Researcher: The target is the cellobiose-specific IIA component of a PTS sugar uptake system from Bacillota. The site is mostly helical, and the binder is a nanobody, numbered sequentially rather than by an antibody scheme.

Target: MEGIELICFKMISHCGSAKSSFIESLEESRNGHFDKAQHLIRSGNDELTRGHKYHAELLTQEANNNLDAISLLLIHAEDQLMNTETVKIMAEEFLENYKMKSCSEVETV

Starting binder: QVQLVESGGGLVQAGGSLRLSCAASGSLSASYIIGWYRQAPGKQRELVAAISEQGLTLYADSVKGRFTLSRDNAKNTVYLQMNSLKPEDTAVYYCNVEDDEDYWGQGTQVTVSS

Computed backbone of the complex, before any changes:
């Protein structure tokens, strides 16, 4: 039983969880805990996929003319999705950066 | 597999209070949404309230100010405090956990007499 408010709530909730995982991965990456950081990124990606699932439901509602007015809740759901995508990219880039830095410091050939 | 155990339903006079609880167990992700839905006879199941892992809440308009949802993450339990109950609140109340899949409890009857 899915109203627009519930779809937005689910988007915000899953995006928030994804973002928390990505942010925690940044700390783990900085501290050299690369396996944990990678796990957190995967967990965040799973949550972000759920956020996109509900975004697709929202788009279906718009296509069926069930989206009458733009609300602050709707705007917030959309901004959280896009914001979380940006944080994901940063978490992935910083993990790779710290891994490359660590490999350079310890690698002997 | 997720198991849901609902409790706290029953018969109450209008204006009274009940507290529902839903204990979730099994293989839950760190990030799941717990909600209460209700279904009166001949009606569709409708959202009553939902709470995210972070403590964000959503209430149906018909219960705002009367119902309060709270979450004990250590016990994976959600409590629905229902105050100022009305006969219109009479329904079977279902616990729902949204994780990868939707998991549903068996339901608990709430009956509010005039």
């Amino acid at each position: 039983m899915e109203g627009i408010e519930l779809i937005c709530f689910k988007m915000i909730s899953h995006c928030g969880s994804a973002k928390s995982s990505f942010i925690e991965s940044l700390e783990e990456s900085r501290n050299g805990h690369f396996d944990k950081a990678q796990h957190l990124i995967r967990s965040g990606n799973d949550e972000l996929t759920r956020g996109h699932k509900y975004h697709a439901e929202l788009l279906t509602q718009e296509a069926n003319n069930n989206l009458d007015a733009i609300s602050l809740l709707l705007i917030h759901a959309e901004d959280q999705l896009m914001n979380t995508e940006t944080v994901k990219i940063m978490a992935e880039e910083f993990l790779e950066n710290y891994k490359m830095k660590s490999c350079s410091e310890v690698e002997t050939v | 597999q997720v198991q849901l155990v609902e409790s706290g339903g029953g018969l109450v006079q209008a204006g009274g209070s009940l507290r529902l609880s839903c204990a979730a167990s099994g293989s839950l992700s760190a990030s799941y949404i717990i909600g209460w839905y209700r279904q009166a006879p001949g009606k569709q199941r409708e959202l009553v309230a939902a709470i995210s892992e972070q403590g964000l809440t959503l209430y149906a308009d018909s219960v705002k100010g009367r119902f309060t949802l709270s979450r004990d993450n250590a016990k994976n339990t959600v409590y629905l405090q229902m105050n100022s109950l009305k006969p219109e609140d009479t329904a079977v109340y279902y616990c729902n956990v949204e994780d990868d899949e939707d998991y549903w409890g068996q339901g608990t009857q709430v009956t509010v007499s005039s």

Modeller: All the structures and binding outcomes we discuss are computed, and none is measured.

Researcher: The first candidate makes S52T and L58K in CDR2. Binder Ser52 grazes target Phe9 and Ser13, while Leu58 rests on target Glu5, Leu6 and Phe9. Gain, loss or no change?

Modeller: A large predicted loss, with no reliable pose. Lysine may suit that greasy patch poorly, but either swap could be responsible. The start remains our template, the best design so far.

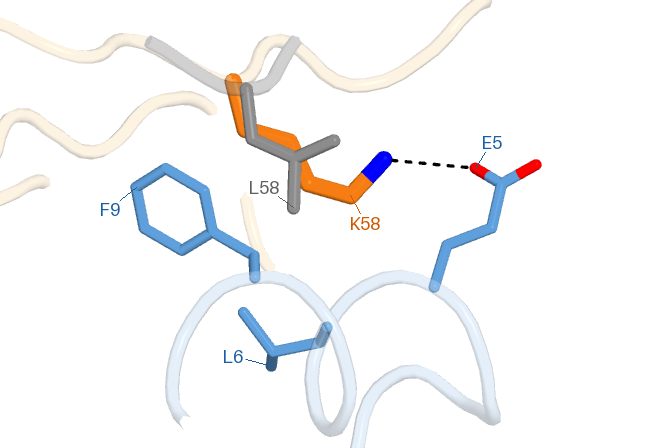
L58K beside target Glu5, Leu6 and Phe9, with the old side chain gray, the new one orange and target residues blue. Only one of the repeated predictions is pictured each time, with dashes for its possible hydrogen bonds; the description keeps to bonds found in a majority of the models.

Researcher: What does S52L alone, at that light contact, do to predicted binding strength?

Modeller: It decreases sharply, again without a dependable pose. The space by target Phe9 and Ser13 may not accept a larger nonpolar group.

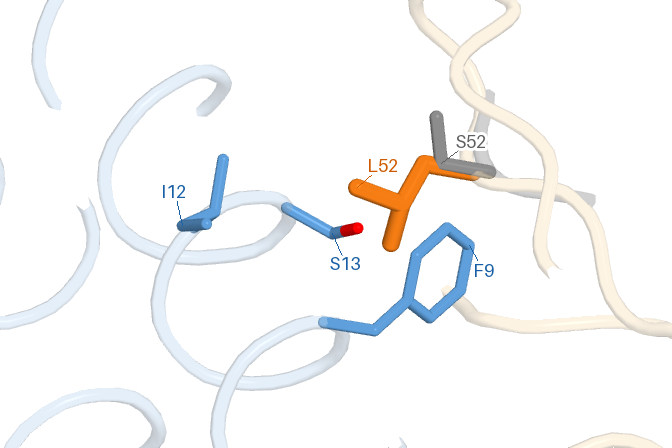
S52L laid onto the earlier pose, near target Phe9, Ile12 and Ser13.

Researcher: S52N changes the same serine, and L56S replaces a leucine lying against target Phe9. Is this a stronger binder in the model?

Modeller: Yes, stronger, and it becomes the template. Asn52 fits against target Phe9 and Ser13 and hydrogen-bonds to Ser13, while Ser56 only brushes Phe9. A compact polar amide plausibly suits this spot, though neither swap is isolated.

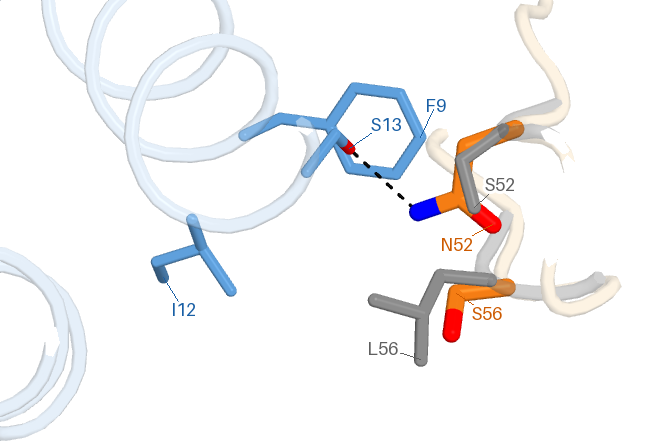
S52N and L56S near target Phe9, Ile12 and Ser13.

Researcher: In CDR3, Glu98 touches and hydrogen-bonds to target Tyr54, and Asp100 forms a salt bridge with target Arg50. Is predicted binding impaired by E98D with D100W?

Modeller: No, it's roughly preserved, and the template stays. Asp98 keeps the hydrogen bond and pairs with target Lys10 and Arg50, but approaches the target's negative Glu2. Trp100 lies on Arg50. Gains and costs may cancel.

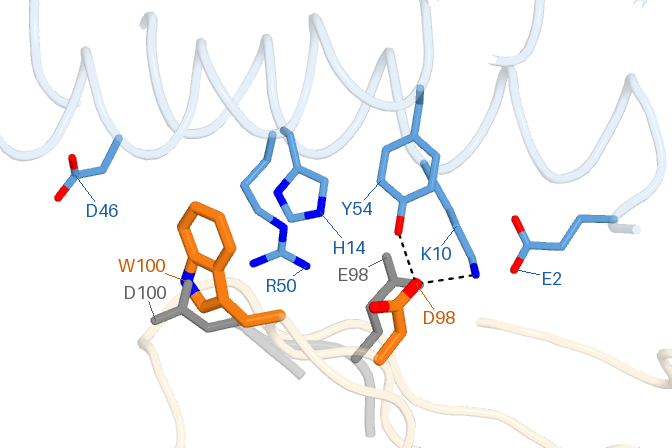
E98D and D100W among target Glu2, Lys10, Arg50 and Tyr54.

Researcher: Binder Ser56 skims target Phe9, and Glu98 holds target Tyr54. If we make S56M and E98D, do we lose affinity?

Modeller: Yes, predicted affinity falls. Met56 contacts target Phe9 and Ile12, and Asp98 pairs with target Lys10, but binder Ile33 leaves target His14. The added contacts apparently don't cover the cost.

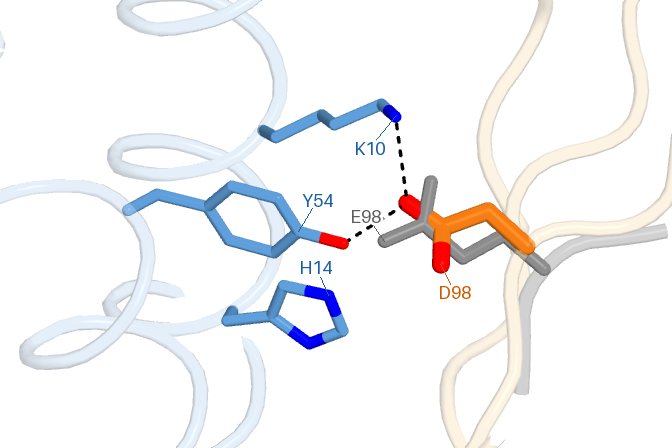
E98D beside target Lys10, His14 and Tyr54.

Researcher: Gain, loss or no change from E98D alone, shortening that partner of target Tyr54?

Modeller: A predicted loss. Asp98 bridges to target Lys10 and keeps its hydrogen bond, but no longer nestles against Tyr54, and binder Ile33 again leaves target His14. Glutamate's reach probably matters. This also suggests that D100W offsets a cost in the earlier pair.

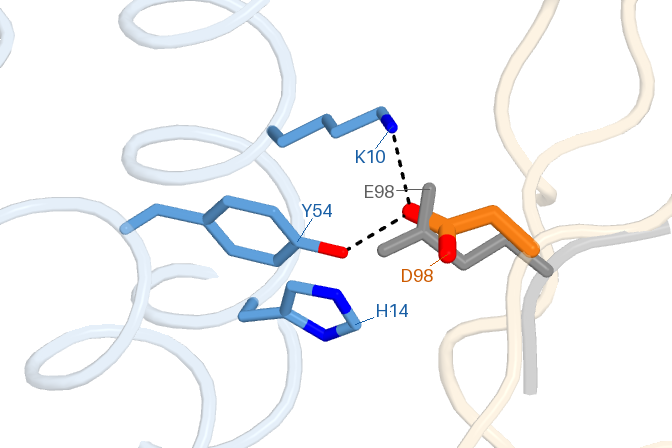
E98D alone, with target Lys10, His14 and Tyr54.

Researcher: In CDR1, Ser29 grazes target Glu47 and Arg50, and Ile33 sits on target Lys10, Ser13 and His14. What is the impact of S29R with I33Y?

Modeller: Computed binding strength decreases. Arg29 pairs with Glu47 but nears the positive Arg50. Tyr33 hydrogen-bonds to target His14 and Tyr54, while binder Glu98 loses its packing against Tyr54. Repulsion or crowding could be responsible.

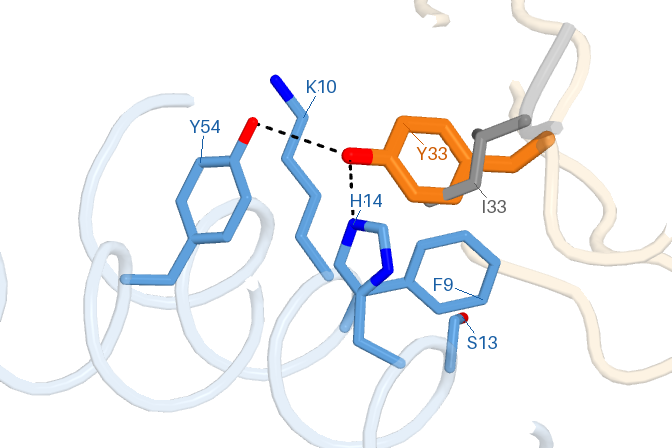
I33Y among target Phe9, Lys10, Ser13, His14 and Tyr54.

Researcher: S56L replaces the serine skimming target Phe9, and D100I replaces the acid paired with target Arg50. Is this variant stronger?

Modeller: No, it's predicted to be weaker. Leu56 regains its seat on Phe9, but Ile100 hardly reaches Arg50, so the salt bridge may be surrendered for too little.

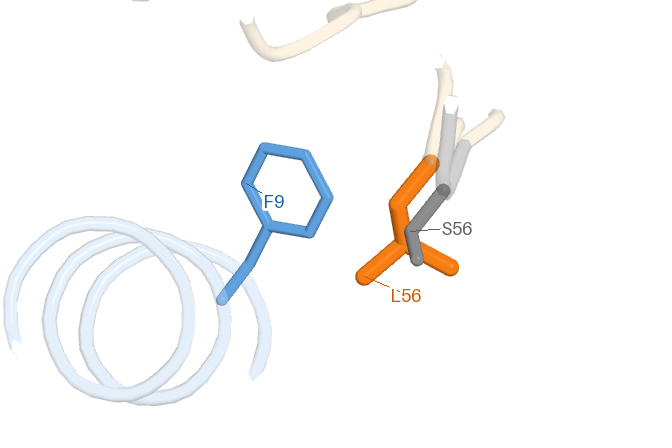
S56L beside target Phe9.

Researcher: Binder Ser29 lightly meets target Glu47 and Arg50, and Leu58 covers target Glu5, Leu6 and Phe9. Is modelled binding impaired by S29I with L58I?

Modeller: Yes, impaired. Ile29 finds no lasting partner, and Ile58 shifts to target Met1 and Phe9. Binder Ser31 and Asp100 lose their bonds to target Glu47 and Arg50, respectively, suggesting a less favorable seating.

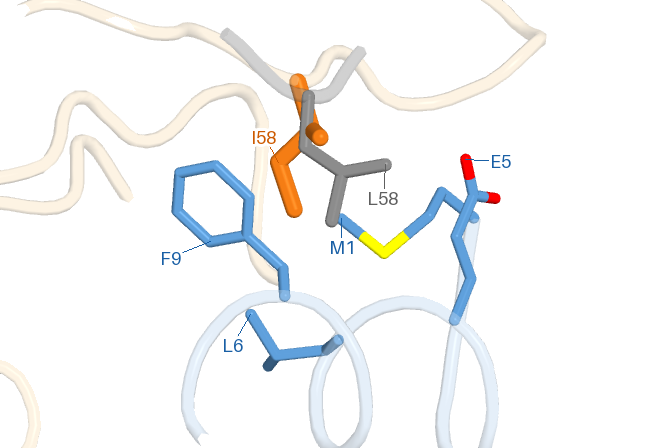
L58I near target Met1, Glu5, Leu6 and Phe9.

Researcher: Binder Asn52 hydrogen-bonds to target Ser13, and Leu58 still covers its patch. If we make N52Y and L58K, do we lose affinity?

Modeller: Yes, predicted affinity falls steeply. The pose changes, with Tyr52 bonding to target Glu47 and Lys58 to target Ser21 and Ser43. Added bulk, charge or both probably spoil the fit around target Phe9.

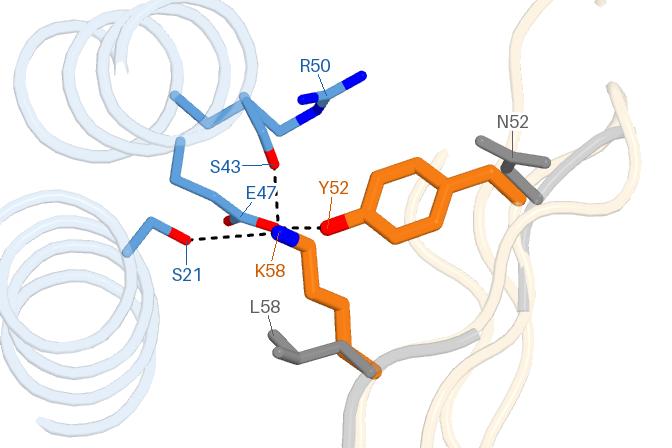
L58K and N52Y near target Ser21, Ser43, Glu47 and Arg50, with the old binder laid onto the new pose.

Researcher: Binder Glu53 hydrogen-bonds to target Ser17, and Asp99 holds target Arg50 by a salt bridge and a backbone hydrogen bond. Gain, loss or no change from E53Q with D99S?

Modeller: Essentially no predicted change, so the template stays. Gln53 has no stable contact and Ser99 only brushes Arg50. Those polar links may be worth little, perhaps because water competes for them.

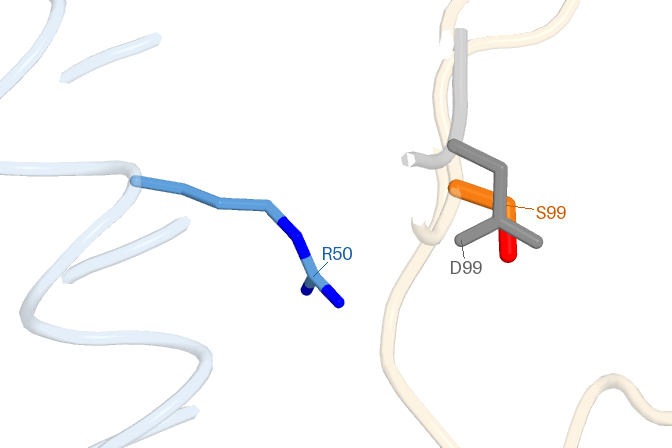
D99S beside target Arg50.

Researcher: Binder Asp100 also forms a salt bridge with target Arg50. How does D100Y affect computed binding strength?

Modeller: It increases, making this the template. Tyr100 lies against Arg50, which also gains a hydrogen bond from binder Ser31 and a salt bridge from binder Glu98. An aromatic ring likely suits arginine's flat, charged end, consistent with tryptophan's apparent benefit here.

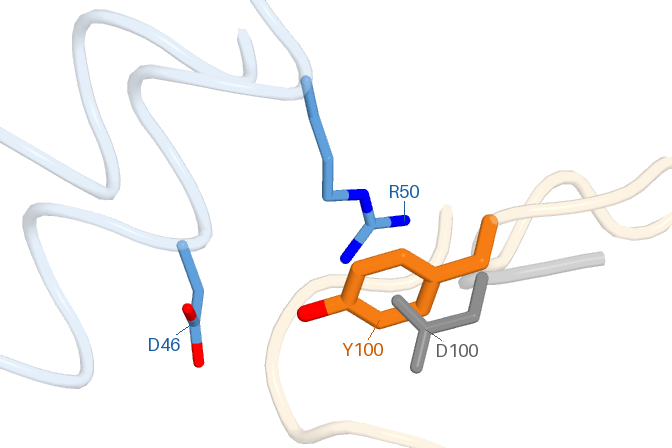
D100Y beside target Asp46 and Arg50.

Researcher: Binder Ala50 grazes target Phe9, while Asn52 meets Phe9 and bonds to target Ser13. Is the A50V and N52I variant stronger?

Modeller: No, it's predicted to be far weaker. Both new residues press on Phe9, but Ile52 touches Ser13 without the hydrogen bond, and binder Tyr37 leaves target Leu6. Lost polarity or crowding by branched side chains may explain it.

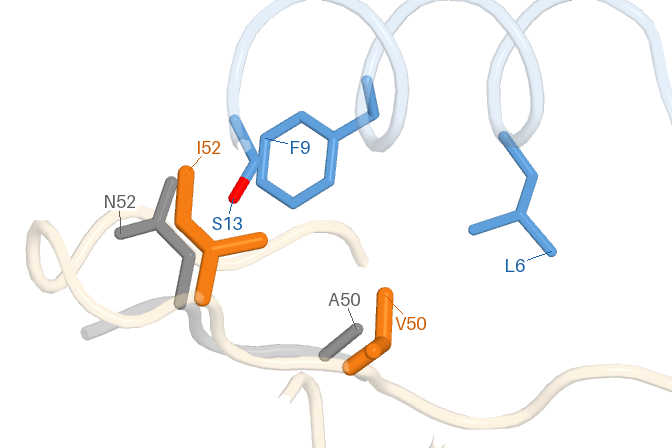
N52I and A50V near target Leu6, Phe9 and Ser13.

Researcher: Binder Ser31 hydrogen-bonds to target Glu47 and Arg50, and Thr57 scarcely meets target Phe9. Is binding expected to suffer from S31K with T57W?

Modeller: Yes, it's impaired in the prediction. Lys31 bonds to target Ser21 instead, and Trp57 still only skims Phe9. Binder Asp99 and Tyr100 lose their holds on Arg50, so disruption of that network is a plausible cause.

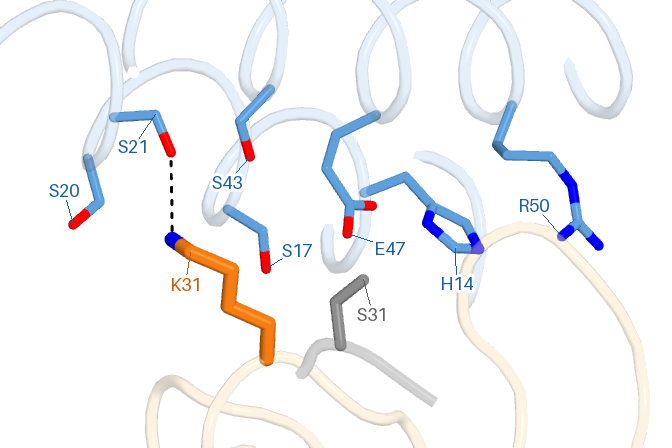
S31K among target Ser17, Ser21, Glu47 and Arg50.

Researcher: Binder Tyr32 has no consistent contact, and Asn52 sits on target Phe9 and Ser13. If we make Y32D and N52H, do we lose affinity?

Modeller: Yes, modelled affinity falls greatly. Asp32 gains a salt bridge to target Arg50, but His52 leaves Phe9 and moves its hydrogen bond to target Ser17. Binder Ile33 also loses target Ser13 and His14. The histidine ring may be too bulky.

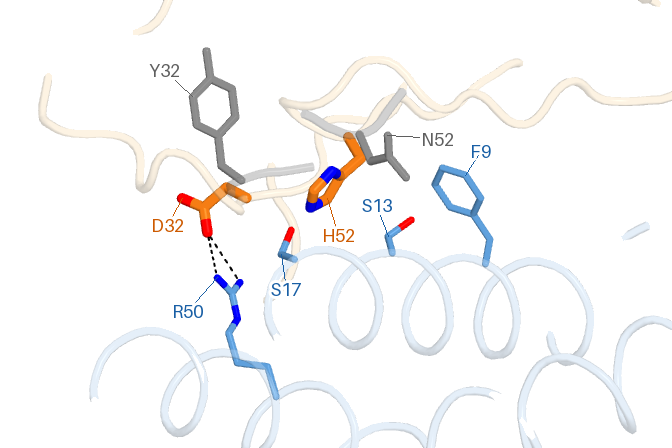
N52H and Y32D with target Phe9, Ser13, Ser17 and Arg50.

Researcher: Binder Leu58 rests on target Glu5, Leu6 and Phe9, and Asp99 pairs with target Arg50. Gain, loss or no change from L58I with D99Y?

Modeller: A predicted gain, and both swaps enter the template. Ile58 keeps the same partners, and Tyr99 merely grazes Arg50. Binder Ser31 gains backbone hydrogen bonds to target Glu47 and Arg50, and binder Gln54 replaces Glu53 at target Ser17. The swapped residues' own contacts don't explain the gain, and L58I also appears in a losing pair, so neither earns sole credit.

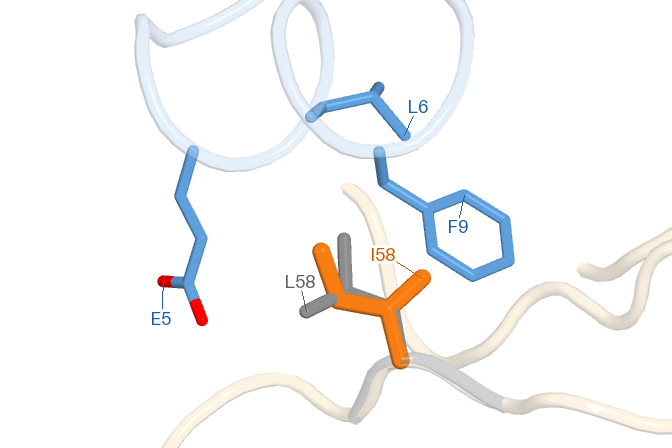
L58I beside target Glu5, Leu6 and Phe9.

Researcher: With binder Ser31 bonded to target Glu47 and Arg50, and Tyr99 just reaching Arg50, what is the impact of S31T with Y99K?

Modeller: Predicted binding strength decreases. Lys99 forms a salt bridge with Glu47, but Thr31 loses serine's hydrogen bonds, and binder Tyr100 loses its bond to target Asp46 and its packing on Arg50. The new charge pair seems a poor replacement.

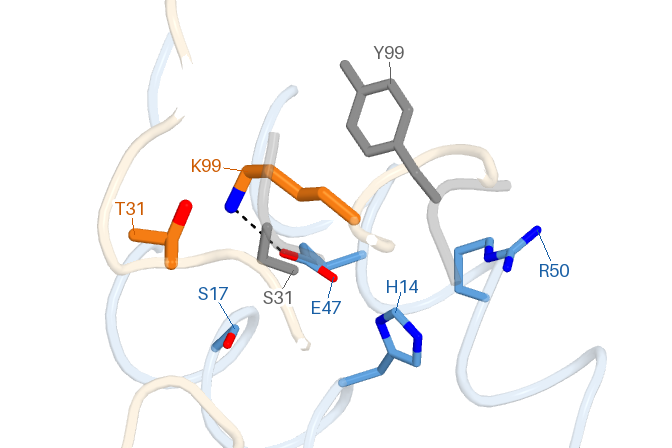
S31T and Y99K near target His14, Ser17, Glu47 and Arg50.

Researcher: Binder Thr57 brushes target Phe9, while Glu98 now hydrogen-bonds to target His14 and Tyr54 and pairs with target Arg50. Is the T57G and E98I variant stronger?

Modeller: No, it's computed to be much weaker, with no trustworthy pose. Isoleucine cannot make glutamate's polar links, a likely cause, though glycine might also loosen CDR2.

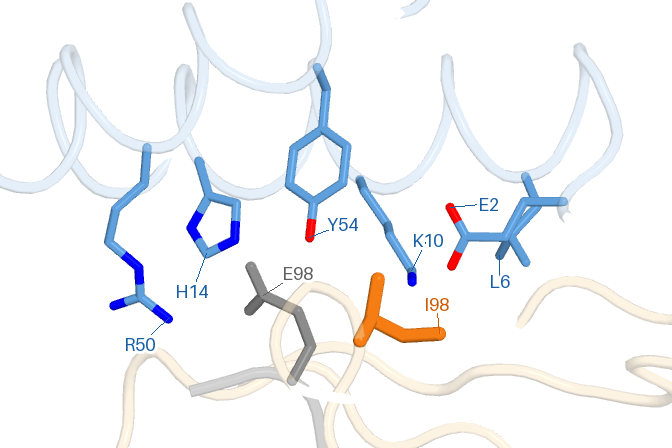
E98I laid onto the earlier pose, near target Lys10, His14, Arg50 and Tyr54.

Researcher: Which design comes out best overall?

Modeller: The one carrying S52N, L56S, L58I, D99Y and D100Y. It is predicted to bind far better than the start, with a confidently modelled interface.

Its sequence: QVQLVESGGGLVQAGGSLRLSCAASGSLSASYIIGWYRQAPGKQRELVAAINEQGSTIYADSVKGRFTLSRDNAKNTVYLQMNSLKPEDTAVYYCNVEYYEDYWGQGTQVTVSS

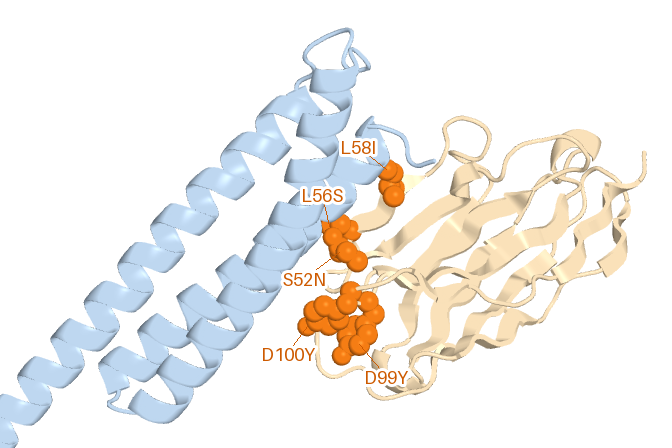
The whole final complex, with the target pale blue, the binder pale orange and side chains that differ from the start as orange spheres.

Researcher: What does this target want from a binder?

Modeller: The predictions favor nonpolar cover around target Leu6 and Phe9, supplied by binder Tyr37, Leu47 and leucine or isoleucine at 58. Alongside, they favor a compact polar residue at binder 52, with asparagine bonding to target Ser13, accompanied by Ser56. Binder Ile33 covers target Lys10, Ser13 and His14.

Around target Arg50, they favor an aromatic ring at binder 100, a small serine at 31 that also bonds to target Glu47, and a glutamate at 98 long enough to reach target His14 and Tyr54.

They argue against leucine at binder 52 and aspartate at 98. Paired swaps also cast doubt on other branched or bulky residues at 52, lysine at 58, larger residues at 31 and a nonpolar one at 98. An extra salt bridge is a poor guide here, since several candidates gain one and still lose predicted affinity.